The target is a phage baseplate plug family protein from Piscirickettsia.

Target sequence: MAEIITLNSTYSNYTETVALESTAYIFTVRWNTRDETWRISIADTDGNAILSGLKLLPYSPLVQRYKLTNFITGELIGINTANQYEPPTRNNLGTDFKLFYLTQDEINEAI

Starting nanobody (each chain is numbered sequentially): DVQLQASGGGSVQAGGSLRLSCVASQNILEFLYLGWYRQVPGSQRERVALIFAPKITYAGSVEGRFTISRDNAKNSIYLQMNNLKPEDSAVYYCRAAGADDYWGQGTQVTVSS

Backbone model:
Amino acid sequence: MAEIITLNSTYSNYTETVALESTAYIFTVRWNTRDETWRISIADTDGNAILSGLKLLPYSPLVQRYKLTNFITGELIGINTANQYEPPTRNNLGTDFKLFYLTQDEINEAI
Amino acid sequence: DVQLQASGGGSVQAGGSLRLSCVASQNILEFLYLGWYRQVPGSQRERVALIFAPKITYAGSVEGRFTISRDNAKNSIYLQMNNLKPEDSAVYYCRAAGADDYWGQGTQVTVSS
């Protein structure tokens, strides 16, 4: 089953550790006031950048289009449970807007 | 806990049509994918149609004949089945899945020659 990645909107810029496929990563979650979007940057625990400035949009896969060999085999994708096609607002990240991790098998089921 | 209530099955002649409905007890926007599956006794349950927004996919054997749809306001998922064939006879199950995986109780479809 898909796993929810817990996010929150309390702070406009924060970090959290997220375990994906049994490996820990550091997510930096930031509200971009210029274009009014939430963004996620991902690094390994040594601080080496993996992906930077990923814009959170509903139904927009974040990872596999980059074809990375040093990251997860699965995918990260968000949904908006209040407004299906709207990006998260400043205040609904982690509540109405939910980020999921999907395994490769779960991605293949959808295709 | 989510409840899925499937209905609309029945008996029809080959070439006929049926429309299956599945009503969820909560907001279907909370699920990553919504689908219809079918099972004949002694076989594995197979995927018939899936919504993984914005994508919709169909099993090759039903493409062009079946249409999956949703009505978010009614928390409902539908399967319109046209030009039915005897090989479409099965129990049809709706599915709503995301962090958890929920199945309807099934509705029997029987297509006679």

Every structure and every effect on binding described here is a computational prediction, not a measurement.

## Variant 1: L29->F

Binder L29, in CDR1, rests against T81 and Q84 in a target loop. L29->F is predicted to be strongly deleterious. The model no longer places the nanobody with confidence, so there are no new contacts to interpret. A rigid aromatic ring may be too bulky for this spot. The starting design remains the baseline.

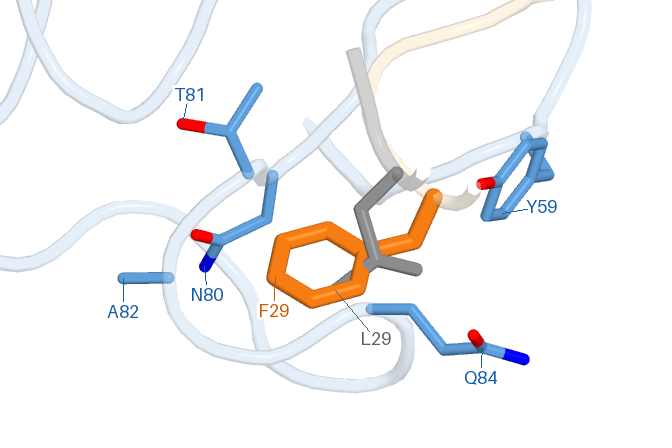
L29->F near target T81 and Q84, with the old side chain in gray, the new one in orange and target residues in blue. In every panel, a dashed line is a polar contact in that particular model; a bond that most other predictions lack is treated as absent in the text.

## Variant 2: L29->R

L29->R puts a long, charged side chain in place of the same leucine beside target T81 and Q84. Predicted affinity decreases, and leucine stays. The arginine lies along target T81 and A82 and hydrogen-bonds to their backbone, but leaves Q84. Exposed hydrogen bonds compete with water, and these probably do not repay the loss of leucine's fit.

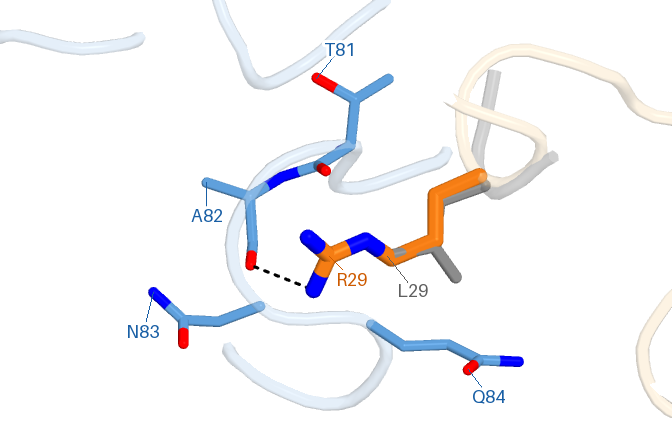
L29->R beside target T81, A82, N83 and Q84.

## Variant 3: G98->A

Binder G98, in CDR3, makes a backbone-to-backbone hydrogen bond with target A2. G98->A is strongly favored by the calculation and becomes the baseline.

The hydrogen bond survives, and the new methyl group meets target F100. Elsewhere, binder L32 gains contact with target I79 and binder E30 forms a salt bridge with target K98, while binder D101 moves off target M1. Alanine likely fills a small hydrophobic gap, and it may also steady the loop, since it allows fewer backbone conformations than glycine.

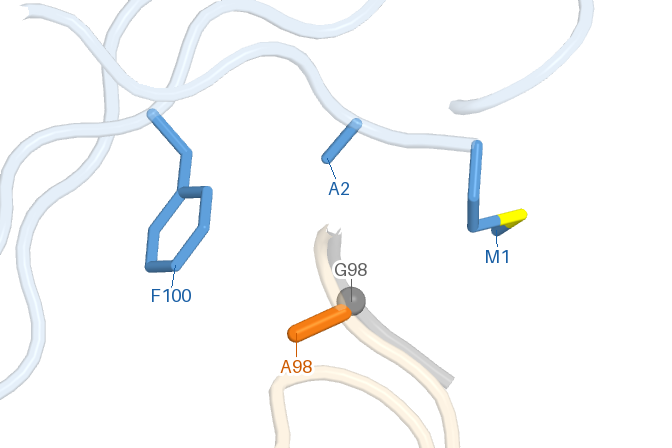
G98->A with target M1, A2 and F100.

## Variant 4: F52->L

In CDR2, binder F52 lies against target L102, on a strand, and A110, on a helix. F52->L is predicted to diminish binding and is not kept. The leucine still touches target A110 but loses L102. It is hydrophobic too, so the likely problem is reach: the larger ring can span both residues.

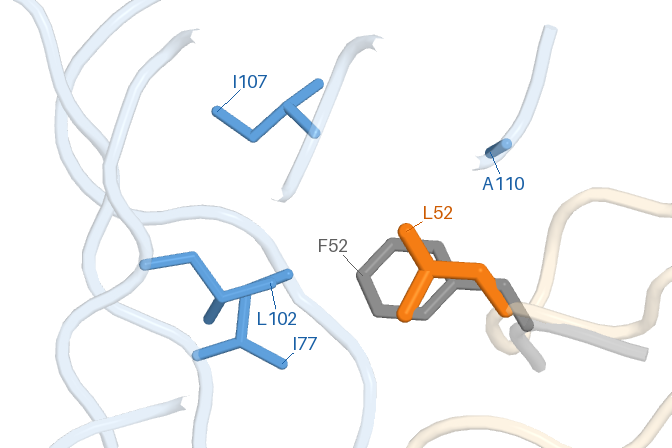
F52->L among target I77, L102, I107 and A110.

## Variant 5: E30->Q + Y33->F

Both mutations are in CDR1. Binder E30 touches target T81 and pairs with target K98. Binder Y33 sits against target M1, L102 and A110 and hydrogen-bonds to the backbone of E106. Predicted affinity increases, and the pair joins the baseline.

Q30 loses the salt bridge and only grazes target I79 and T81. F33 gives up the hydrogen bond but keeps the ring's packing partners, and binder F52 now reaches target I77. Removing a charge and a hydroxyl may make this largely hydrophobic surface easier to bury, although neither mutation can be credited alone.

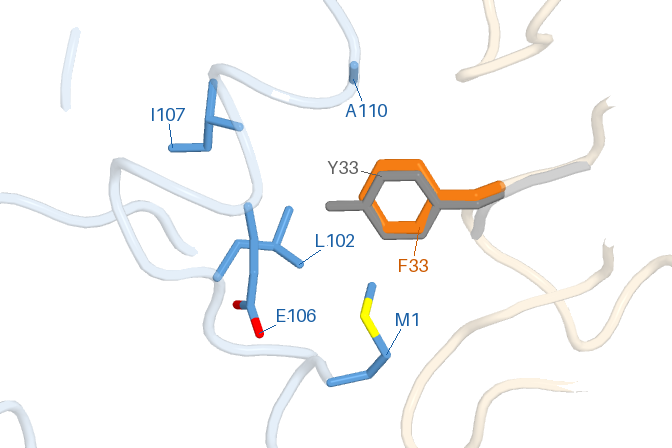
Y33->F with target M1, L102, E106 and A110.

## Variant 6: F33->I + A97->K

Binder F33 contacts target M1, L102 and A110, while A97, in CDR3, touches target M1. The calculation strongly disfavors this pair, so the baseline stands.

K97 forms a salt bridge with target E106, but I33 retains only A110, and binder A98 loses its backbone hydrogen bond to target A2. The smaller residue at 33 may leave a gap, the lysine may displace CDR3, or both. A new salt bridge does not guarantee a better predicted interface.

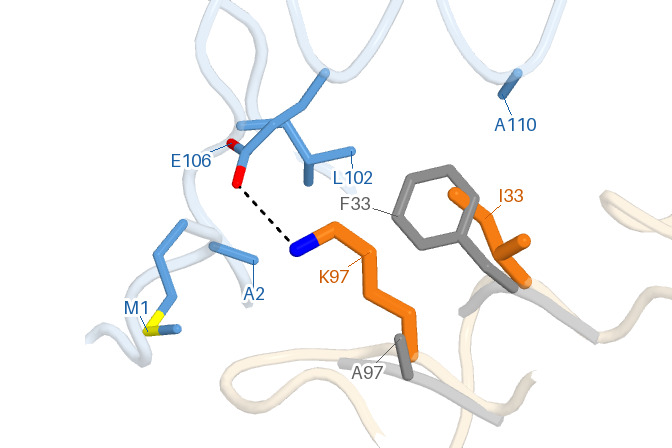
F33->I + A97->K with target M1, A2, L102, E106 and A110.

## Variant 7: L50->F + T57->M

In CDR2, binder L50 leans on target A110, and T57 just brushes target A110 and I111. Enlarging both is predicted to be deleterious, and neither mutation is retained. F50 still contacts A110, and M57 now lies against A110 and I111. The added contact does not explain the decline, which cannot be assigned to either mutation separately.

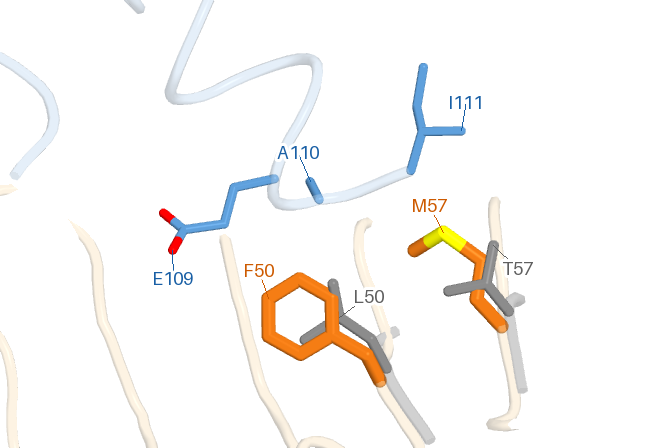
L50->F + T57->M beside target E109, A110 and I111.

## Variant 8: L29->I

L29->I swaps the leucine touching target T81 and Q84 for its isomer. Predicted affinity falls sharply, and the baseline is unchanged.

Isoleucine touches the same residues, and binder Q30 even gains contact with target T81, so the contacts offer no explanation. Branching next to the backbone may strain CDR1. With phenylalanine and arginine also disfavored, the position seems to depend on leucine's particular shape.

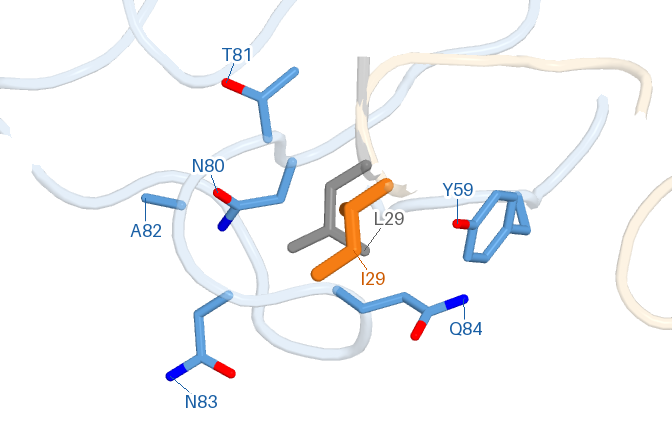
L29->I beside the target loop that carries T81 and Q84.

## Variant 9: A99->W

Binder A99, in CDR3, touches I4 near the target's N-terminus. A99->W is predicted to diminish binding greatly and is dropped. No reliable arrangement of the complex emerges. Tryptophan probably cannot fit where CDR3 runs so close to the target chain.

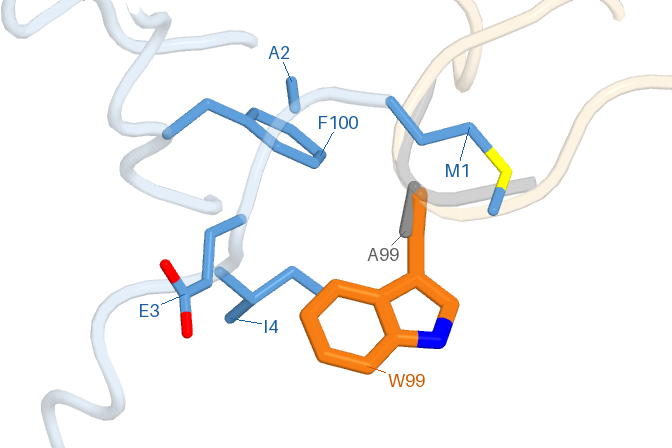
A99->W with target M1, A2, E3, I4 and F100.

## Variant 10: L50->W

Binder L50, which contacts target A110, now changes on its own. L50->W is disfavored by the calculation, so leucine remains.

The tryptophan hydrogen-bonds to the backbone of target A110, but binder F33 loses contact with target L102. The large ring may shift the neighboring hydrophobic packing. Variant 7 is consistent with a dislike of aromatic bulk here, though it carried a second mutation.

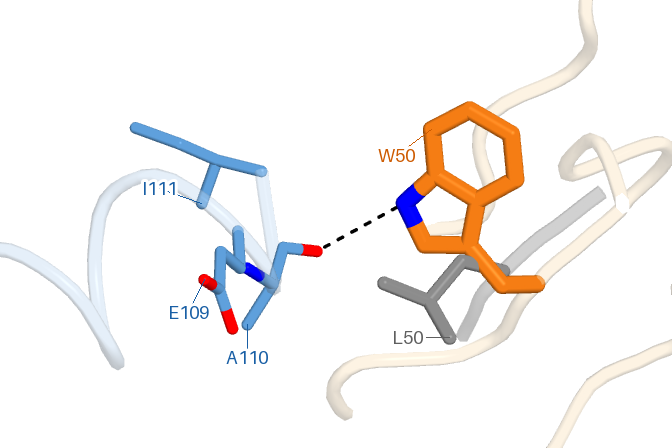
L50->W beside target E109, A110 and I111.

## Variant 11: A98->Y

Binder A98 hydrogen-bonds through its backbone to target A2 and touches target F100. With A98->Y, predicted affinity decreases steeply, and alanine is kept. The model finds no dependable binding geometry. A space that suits a methyl group is probably too small for a phenol ring.

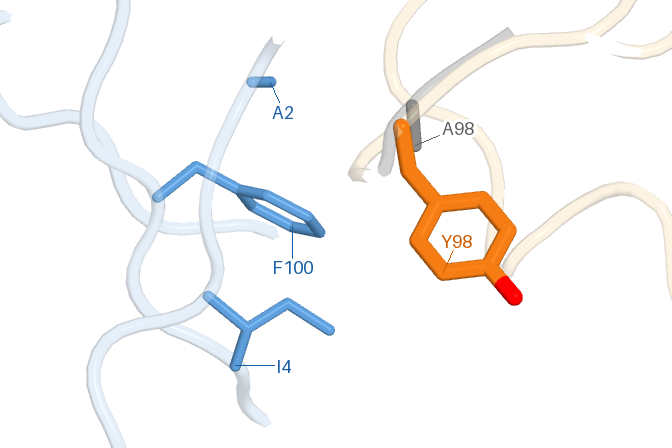
A98->Y near target A2, I4 and F100.

## Variant 12: F52->N

In the current baseline, binder F52 rests on target I77 and L102. F52->N is predicted to be highly deleterious and is not carried forward. Asparagine loses both partners and touches only target A110. A short polar amide is likely a poor match for these aliphatic side chains.

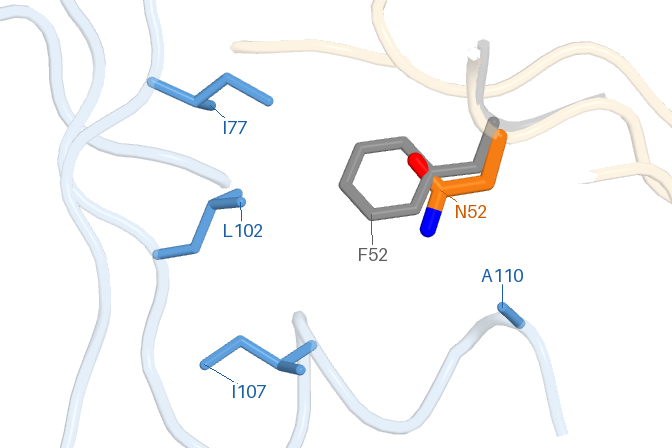
F52->N among target I77, L102, I107 and A110.

## Variant 13: A98->I

A98->I places a branched aliphatic side chain at the binder position that meets target A2 and F100. The calculation weighs heavily against it, and the baseline holds.

As with tyrosine, the nanobody cannot be positioned confidently. The series suggests a tight size limit: glycine leaves room, alanine fills it, and larger residues may push apart the hydrogen-bonded backbones.

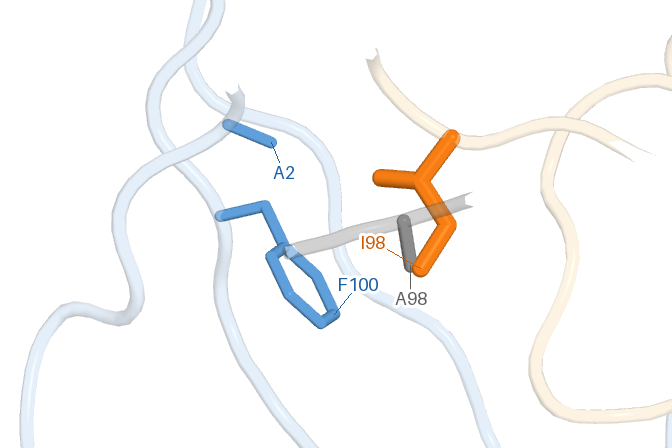
A98->I with target A2 and F100.

## Variant 14: F52->G

F52->G removes the binder side chain that covers target I77 and L102. A large drop in predicted affinity follows, so phenylalanine stays.

Glycine makes no consistent contact with the target. Leucine, in an earlier baseline, cost less than asparagine or glycine does here, which suggests that this position needs both hydrophobicity and size.

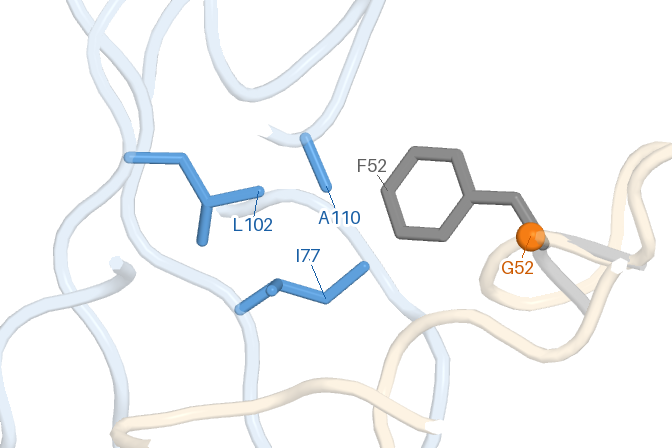
F52->G near target I77, L102 and A110.

## Variant 15: D101->G

Binder D101, in CDR3, again touches target M1 in the current baseline. D101->G is predicted to diminish binding severely and is set aside.

Glycine hardly reaches M1, but that contact comes and goes between designs and seems too minor to explain the effect. Aspartate may instead help hold CDR3 in shape, which a flexible glycine would do less well.

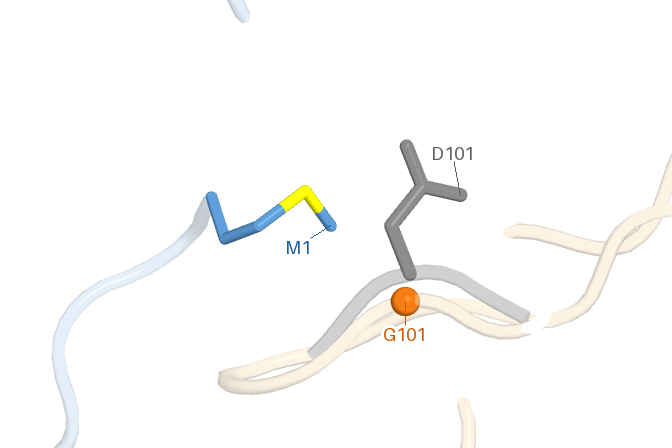
D101->G next to target M1.

## Variant 16: P54->D

Binder P54, in CDR2, makes only glancing contact with Y59 in a target loop. P54->D is predicted to boost binding and becomes the baseline.

Aspartate settles against target Y59, and contact with target I77 passes from binder F52 to binder L32. No new salt bridge or hydrogen bond to the target appears, so charge is not an obvious cause. Replacing the rigid proline may let CDR2 sit more comfortably.

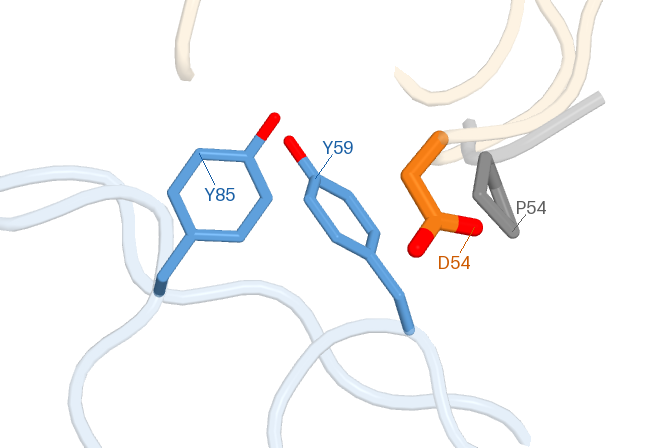
P54->D with target Y59 and Y85.

## What the target asks of a binder

The best design overall is variant 16, which carries E30->Q + Y33->F + P54->D + G98->A. The calculation favors it far above the starting nanobody and models its interface with confidence.

Final sequence: DVQLQASGGGSVQAGGSLRLSCVASQNILQFLFLGWYRQVPGSQRERVALIFADKITYAGSVEGRFTISRDNAKNSIYLQMNNLKPEDSAVYYCRAAAADDYWGQGTQVTVSS

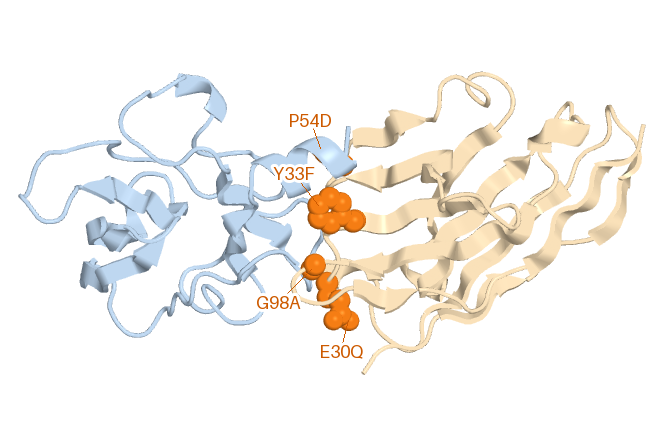
The final complex, with the target in pale blue, the binder in pale orange and side chains that differ from the start as orange spheres.

The predictions favor close hydrophobic cover of target I77, I79, F100 and L102 on the strands and A110 on the helix. Binder L32, F33, L50 and F52 supply it. Phenylalanine is the preferred residue at 52, and an aromatic ring appears to suit 33, though that position changed only alongside others. Leucine is preferred at 50.

Along the target's N-terminus, the predictions favor small CDR3 side chains. Binder A98 touches target F100 while keeping its backbone hydrogen bond to A2, and binder A99 meets target I4. Aspartate is preferred to glycine at binder position 101, perhaps for the loop's shape.

At the target's loops, the calculation favors binder L29 against T81 and Q84, and binder D54 against Y59. Binder N27 hydrogen-bonds to the backbone of target T81, R47 to the backbone of target E109 and I111, and N72 to target Q84. These are present in both the starting and final designs, but their importance is untested.

The predictions argue against bulk at binder positions 98 and 99, tryptophan at 50, smaller or polar residues at 52, and even a conservative swap at 29. They also discourage trading established packing for a new hydrogen bond or salt bridge, since every variant that makes that trade is disfavored.